# Design review: a minibinder for an Ilumatobacter HK97 gp10 family phage protein

Target, an HK97 gp10 family phage protein from Ilumatobacter (possibly one domain of it): MKLLFTHFVDSLPADIEANLARAVVTGLDAATELVADGRNETHTSAIDSGLRVNQGLTSLNGAEVRVSGTDRFSTLEISVPWSEPDTGTSKLWAATRFASVVADEVRLAA

Starting minibinder: RKKFELTVDAKSINEKIVKKILKLLRKAAKERGIDLSEQEELIANFLLKKEDRPQALRFEFDNGSFLNIEKIGGKINIIFA

Backbone model:
């Protein structure tokens, strides 16, 4: 199963890669409270139109944050791959929290 | 197999309406061999949350089915296909 959150934004910040990286760190910090995972050093990699979270919270490893859109509006899409199982409910809430905080950080930087 | 579609006014959402929506979604999921029990609380919270900004919540299942819930323009649009 894959979980996707879409947030619509009026505009994107000028330095989107740097702002996404900062937003991801803030989002992982916020999500830490909802899982039993330890918070470790954030590692991300660039992907087309976004970032992939490679390390930071095990439950959110493989999460991707992508931007797309036109001059009129943009979308921020946060996808979280959901492999097996065990604490699926707390992972869902952590993913929700992560996505919400990332979206808020992007909106604030715009 | 027909897709499930539902549109609801966001302002009419309450806990009673959400329970009815979840019942319909469980039925649609069962028809597709999907168990929604782990996702229901998140779905209920997303439906009940008061939020002015457009957003969507989507599950893509391993069998190729998807559940999409979109909040935009004062409407909640639900598709299970």
């Amino acid at each position: 199963m894959k979980l996707l959150f879409t947030h619509f934004v009026d505009s994107l910040p000028a330095d989107i890669e740097a702002n996404l990286a900062r937003a991801v760190v803030t989002g992982l910090d916020a999500a830490t409270e909802l899982v039993a995972d330890g918070r470790n050093e954030t590692h991300t990699s660039a992907i087309d139109s976004g970032l992939r979270v490679n390390q930071g919270l095990t439950s959110l490893n493989g999460a991707e944050v992508r931007v797309s859109g036109t001059d009129r509006f943009s979308t921020l899409e946060i996808s979280v791959p959901w492999s097996e199982p065990d604490t699926g409910t707390s992972k869902l809430w952590a993913a929700t929290r992560f996505a919400s905080v990332v979206a808020d950080e992007v909106r604030l930087a715009a | 197999r027909k897709k499930f579609e539902l549109t609801v006014d966001a302002k009419s959402i309450n806990e009673k309406i959400v329970k009815k929506i979840l019942k319909l979604l469980r039925k649609a999921a069962k028809e597709r061999g999907i168990d929604l029990s782990e996702q229901e609380e998140l779905i209920a919270n997303f439906l009940l949350k008061k939020e002015d900004r457009p957003q969507a919540l989507r599950f893509e299942f391993d069998n190729g089915s998807f559940l999409n819930i979109e909040k935009i323009g004062g409407k909640i649009n639900i598709i299970f296909a």

All structures and changes in binding described here were predicted by a computational model, and none was measured.

## Step 1: E41L and L57D

Binder E41, on the second helix, rested against target W93, while L57, on the second strand, touched target L3 and F5. With both mutated, predicted binding was much weaker, and the model found no reliable placement for the binder. A charged aspartate among hydrophobic side chains was the likelier cause, since burying it would strip away its water, but the two mutations were not separated.

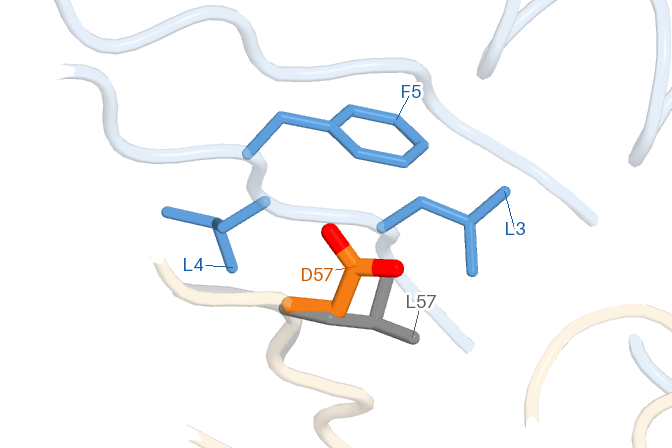
L57D beside target L3, L4 and F5, with the old side chain in gray, the new one in orange and target residues in blue. The close-ups each come from a single predicted structure, whose polar contacts are dashed; the description keeps to bonds found in a majority of the models.

## Step 2: R58E

R58, on the binder's second strand, made a backbone hydrogen bond with target L4 and lay against its side chain. Glutamate here weakened predicted binding. The backbone bond survived, but the side-chain contact disappeared, and binder E60 also moved off L4 toward target K2. The shorter, acidic residue probably left the leucine less well covered.

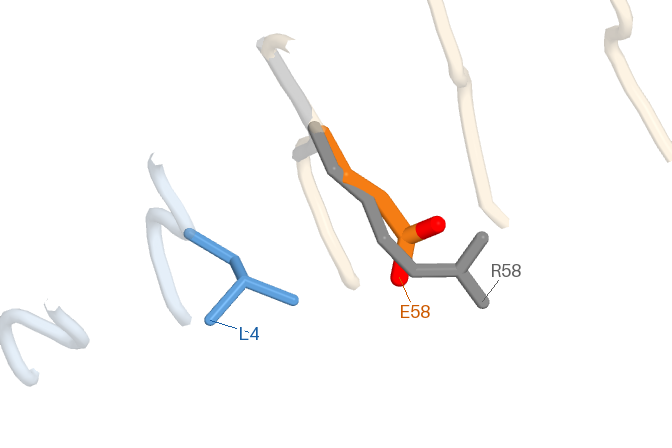
R58E next to target L4.

## Step 3: E41Q

This mutation removed the charge from binder E41, which leaned on target W93, while keeping its shape. Predicted binding was essentially unchanged, and the starting sequence remained the working design. Glutamine touched W93 as glutamate had, suggesting that the contact did not depend on a negative charge.

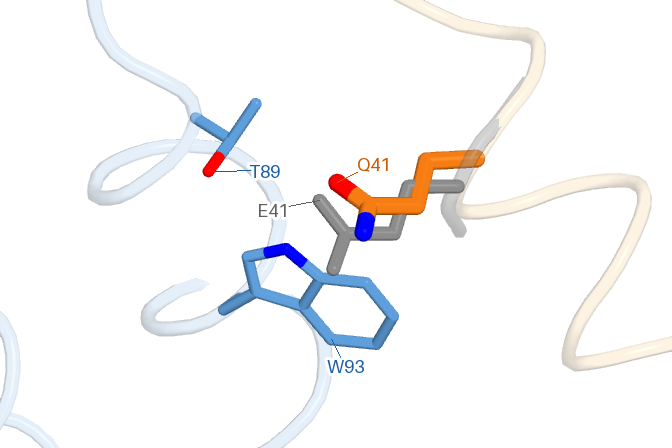
E41Q with target T89 and W93.

## Step 4: A56F

Binder A56, on the second strand, was hydrogen-bonded to target T6 backbone to backbone. Phenylalanine made predicted binding much weaker and left the complex without a dependable model. Paired strands must approach closely, so a large ring may have had no room at this site.

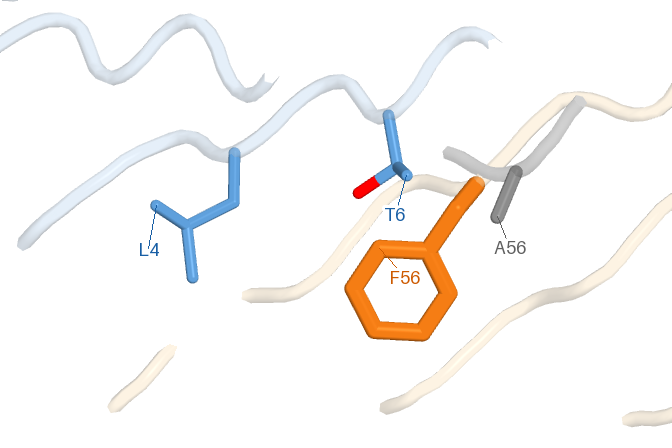
A56F near target L4 and T6.

## Step 5: L57F

Binder L57, which reached target L3 and F5, was exchanged for an aromatic residue. The result was weaker predicted binding. F57 touched only F5, and binder F59 lost target M1, although binder I72 picked up target F8. The ring may have been too bulky to fit without disturbing its neighbors.

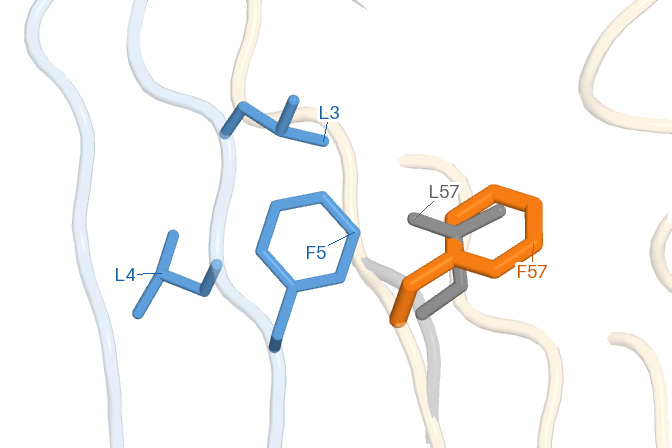
L57F among target L3, L4 and F5.

## Step 6: N45H

N45 sat on the binder's second helix, against target W93. With histidine there, predicted binding was stronger, and this became the working design. H45 kept the W93 contact, and I72, on the binder's third strand, gained one with target F8. An imidazole ring plausibly offered the tryptophan a broader surface than the small amide had.

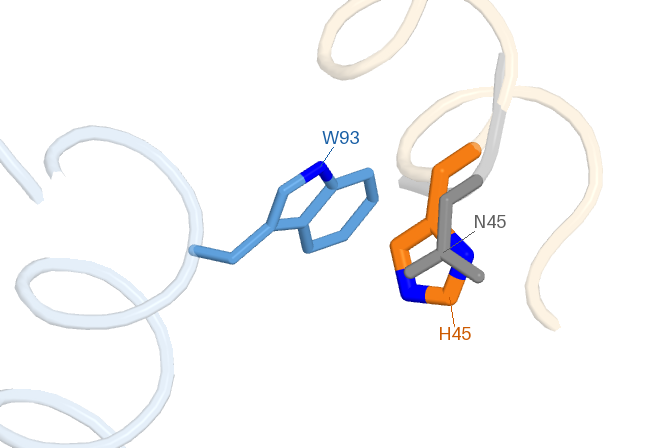
N45H beside target W93.

## Step 7: L42I

From the second helix, binder L42 reached both the target's strand, at L3, and its helix, at L92, W93 and T96. Swapping it for its isomer left predicted binding much weaker, with no trustworthy bound arrangement. Isoleucine branches closer to the backbone and is less favorable in helices, so leucine's shape probably mattered as well as its hydrophobicity.

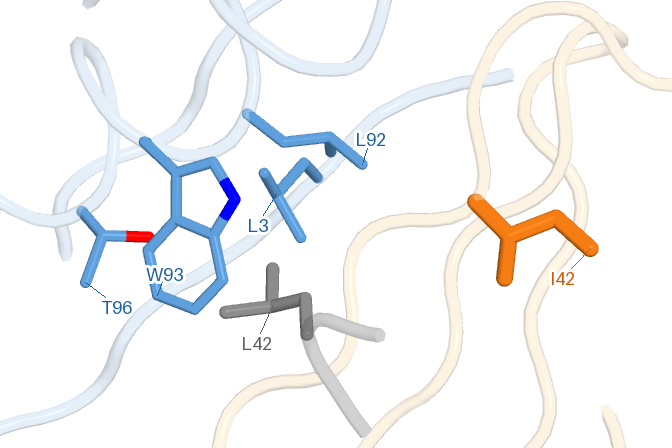
L42I laid onto the earlier design's pose, with target L3, L92, W93 and T96.

## Step 8: F59Q

Binder F59, on the second strand, covered target M1 and L3. Predicted binding became much weaker with glutamine, and the model could not settle on a complex. A polar amide was presumably a poor substitute for a broad ring against these two nonpolar side chains.

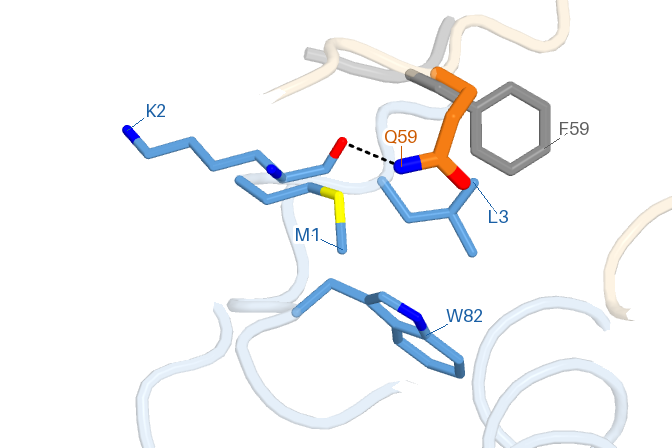
F59Q with target M1, K2, L3 and W82.

## Step 9: E41A and R58V

Two binder side chains were shortened together: E41, which touched target W93, and R58, which touched target L4 and bonded to its backbone. The pair gave much weaker predicted binding. A41 only grazed W93 and binder I72 lost target F8, whereas V58 retained both interactions with L4. Less cover for the tryptophan may have contributed, but neither mutation was tested alone.

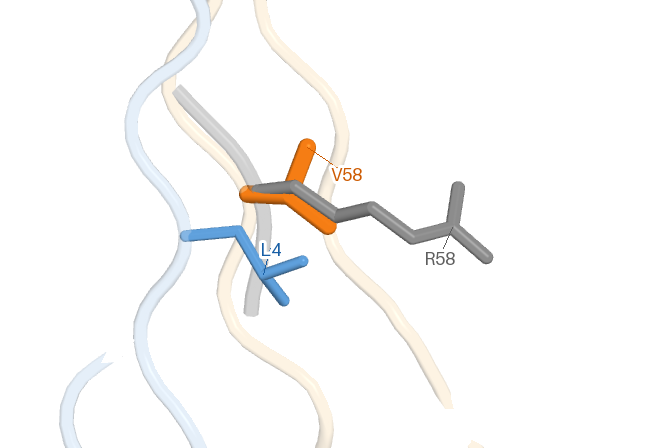
R58V next to target L4.

## Step 10: E41R

Here the charge of binder E41, the neighbor of target W93, was reversed. Predicted binding stayed about level, and the mutation was not kept. R41 merely brushed target T89 and W93. Along with E41Q, this suggested that the position accepted long polar residues of any charge and did not need tight contact with W93.

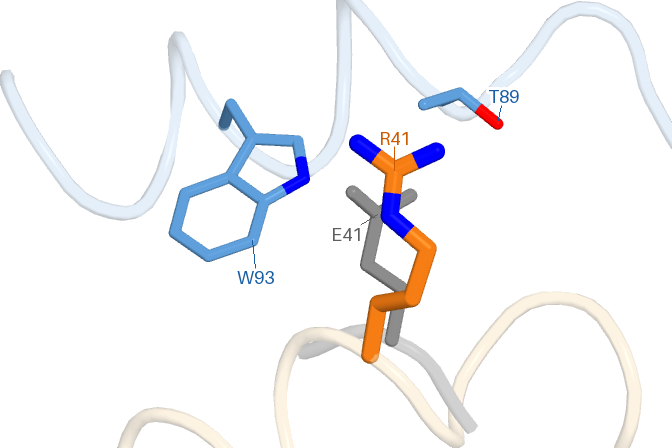
E41R near target T89 and W93.

## Step 11: E60Y

E60, on the binder's second strand, paired its backbone with target K2 and laid its side chain on target L4. Tyrosine led to much weaker predicted binding, and no credible pose emerged. The ring may have crowded the paired strands, or the acid may have been useful near K2, although no salt bridge had been modelled there.

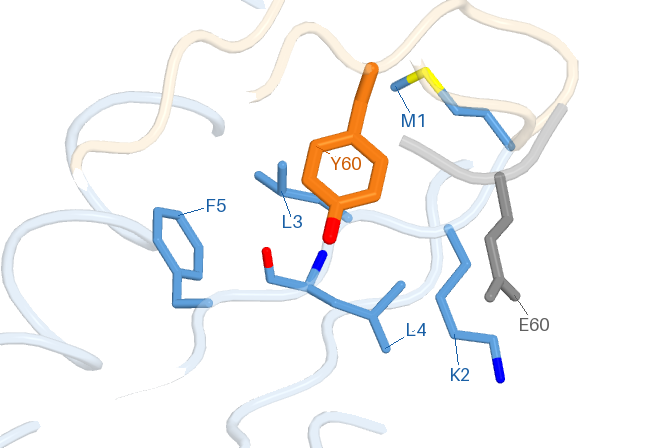
E60Y laid onto the earlier design's pose, with target M1 through F5.

## Step 12: E60V

Binder E60, with its backbone bond to target K2 and its contact with L4, was next replaced by valine. Again predicted binding was much weaker and the binder's placement uncertain. Valine is small and usually suits strands, so bulk alone could not explain both results. Glutamate's charge or flexible reach seemed the more likely requirement.

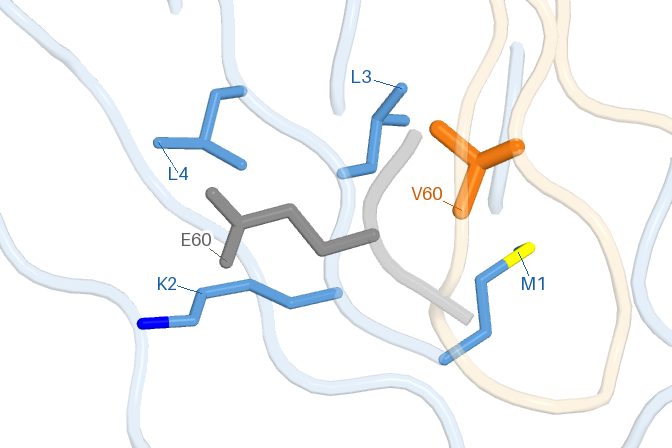
E60V laid onto the earlier design's pose, with target M1 through L4.

## Step 13: F61L

Binder F61, at the end of the second strand, touched target M1. Leucine made little difference to predicted binding and was not carried forward. It preserved the M1 contact, so an aromatic ring appeared unnecessary. Farther away, binder P54 moved from target F8 to F5 and H7, and binder Q55 gained a backbone bond with target T6.

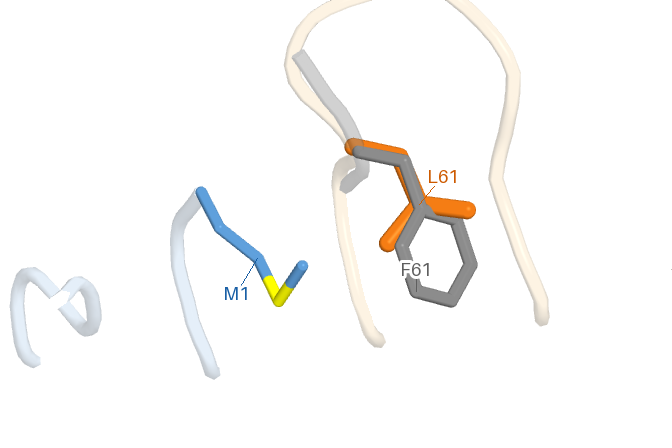
F61L beside target M1.

## Step 14: P54V

P54 lay in the loop leading into the binder's second strand, against target F8. Predicted binding was weaker with valine. V54 made only glancing contact with target T6 and H7, and binder I72 lost F8 as well. Proline's rigid ring may have held the loop in a shape that suited this end of the target strand.

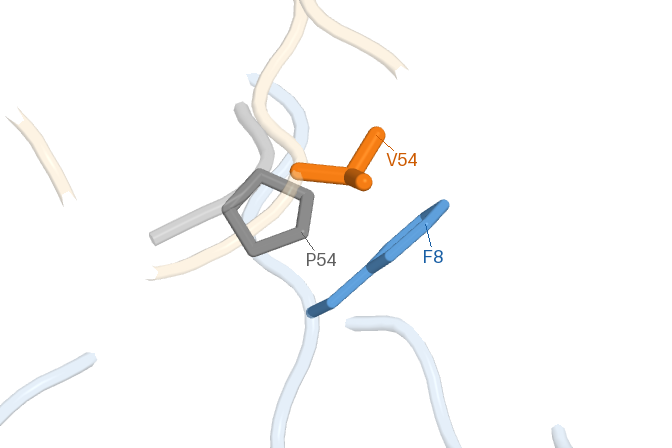
P54V near target F8.

## Step 15: R58K

Binder R58, bonded to the backbone of target L4 and lying along its side chain, was changed to the other strongly basic residue. Lysine strengthened predicted binding and joined H45 in the working design. It kept both L4 interactions, while binder P54 shifted from target F8 to F5 and H7, and Q55 gained a backbone bond with target T6. The slimmer side chain may have fitted better, but the contacts did not explain the gain, since the same shift had accompanied F61L without benefit.

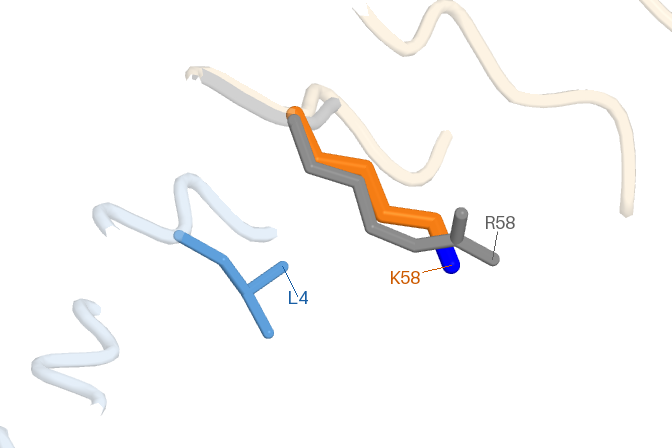
R58K next to target L4.

## Step 16: Q55S

At the start of the second strand, binder Q55 paired with the backbone of target T6, touched target F8 and hydrogen-bonded to its backbone. Serine brought weaker predicted binding. S55 scarcely reached T6 and H7, and the loop rearranged: binder R53 traded its salt bridge with target D104 for one with D10, and P54 left F5 and H7 to touch and hydrogen-bond with F8. Serine was probably too short to take over glutamine's role.

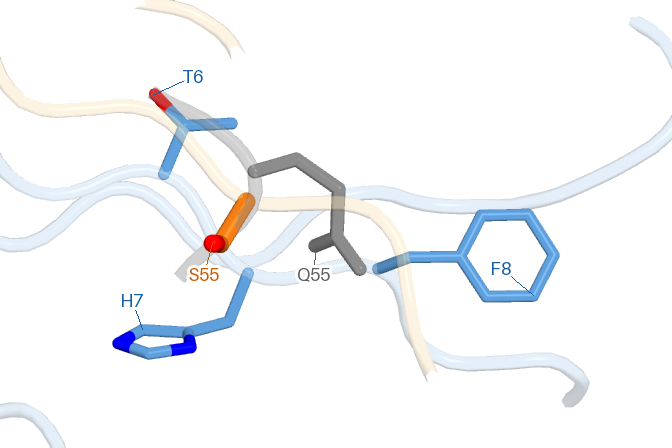
Q55S with target T6, H7 and F8.

## Step 17: E38V and L57I

Binder E38, on the second helix, only skimmed target G88, T89 and L92, while L57 touched target L3 and F5. Together the mutations gave stronger predicted binding, and both entered the working design. V38 settled against target T87 and T89, and I57 kept F5 but not L3. Valine may have suited the threonine methyl groups, and isoleucine favors strands, but their contributions could not be told apart.

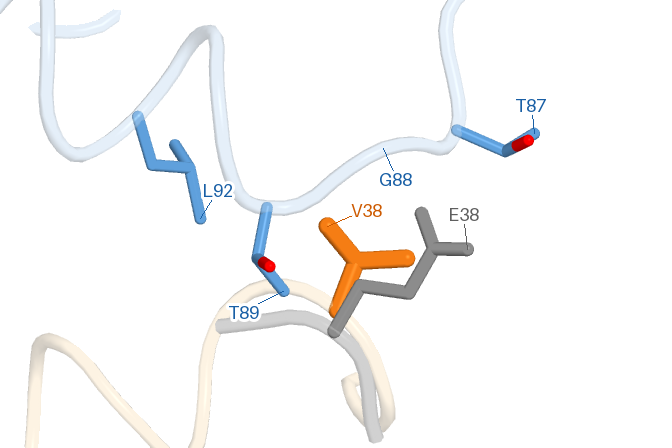
E38V with target T87, G88, T89 and L92.

## Step 18: L42Y and E60I

Binder L42 now touched target L3, L92 and W93, while E60 still paired with K2 and lay on L4. Mutating both weakened predicted binding, though a pose was retained. Y42 reached W93 and T96 but lost L3 and L92, and binder E41 came off W93. I60 kept the backbone bond, with its side chain on K2 instead of L4. Either loss of hydrophobic contact could have been responsible.

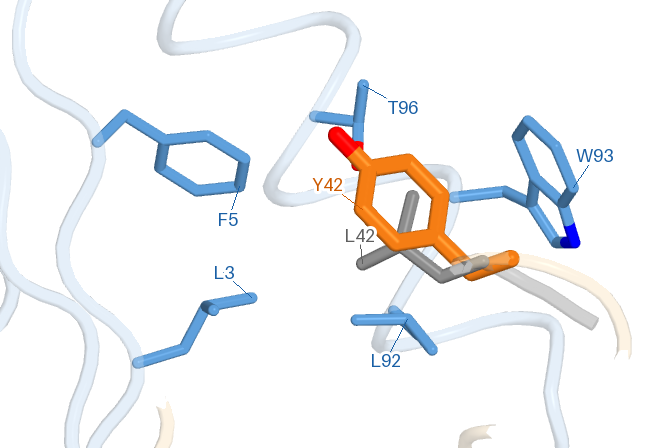
L42Y among target L3, F5, L92, W93 and T96.

## The resulting design

The best design came from step 17 and carried E38V, N45H, L57I and R58K. Its predicted binding was much stronger than that of the starting design, and its interface was modelled with confidence.

Final sequence: RKKFELTVDAKSINEKIVKKILKLLRKAAKERGIDLSVQEELIAHFLLKKEDRPQAIKFEFDNGSFLNIEKIGGKINIIFA

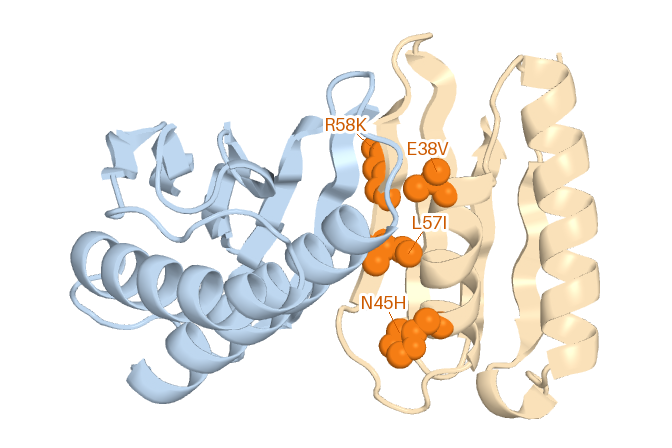
The whole final complex, with the target in pale blue, the binder in pale orange and the side chains that differ from the start as orange spheres.

## What this target wants

The predictions favored a binder strand paired with the target's first strand, with backbone bonds from binder Q55 and A56 to T6, K58 to L4, and E60 to K2. One face of the binder strand presented hydrophobic residues: leucine or isoleucine at 57 for target F5, phenylalanine at 59 for M1 and L3, and phenylalanine or leucine at 61 for M1. The other face did best with a small alanine at 56, and with lysine at 58 and glutamate at 60 covering target L4. Binder P54 and Q55 held the region from target F5 to F8, beside a salt bridge from binder R53 to target D104 that was never tested directly.

On the binder's helix, the model preferred leucine at 42, bridging target L3, L92 and W93, and histidine at 45 against W93. Position 41 tolerated glutamate, glutamine or arginine. Valine at 38, near target T87 and T89, was favored in combination with I57.

The predictions argued against isoleucine at binder position 42, valine at 54, serine at 55, phenylalanine at 56 or 57, glutamate at 58, glutamine at 59, and tyrosine or valine at 60. Aspartate at 57 and tyrosine at 42 also looked unfavorable, though each was seen only alongside another mutation.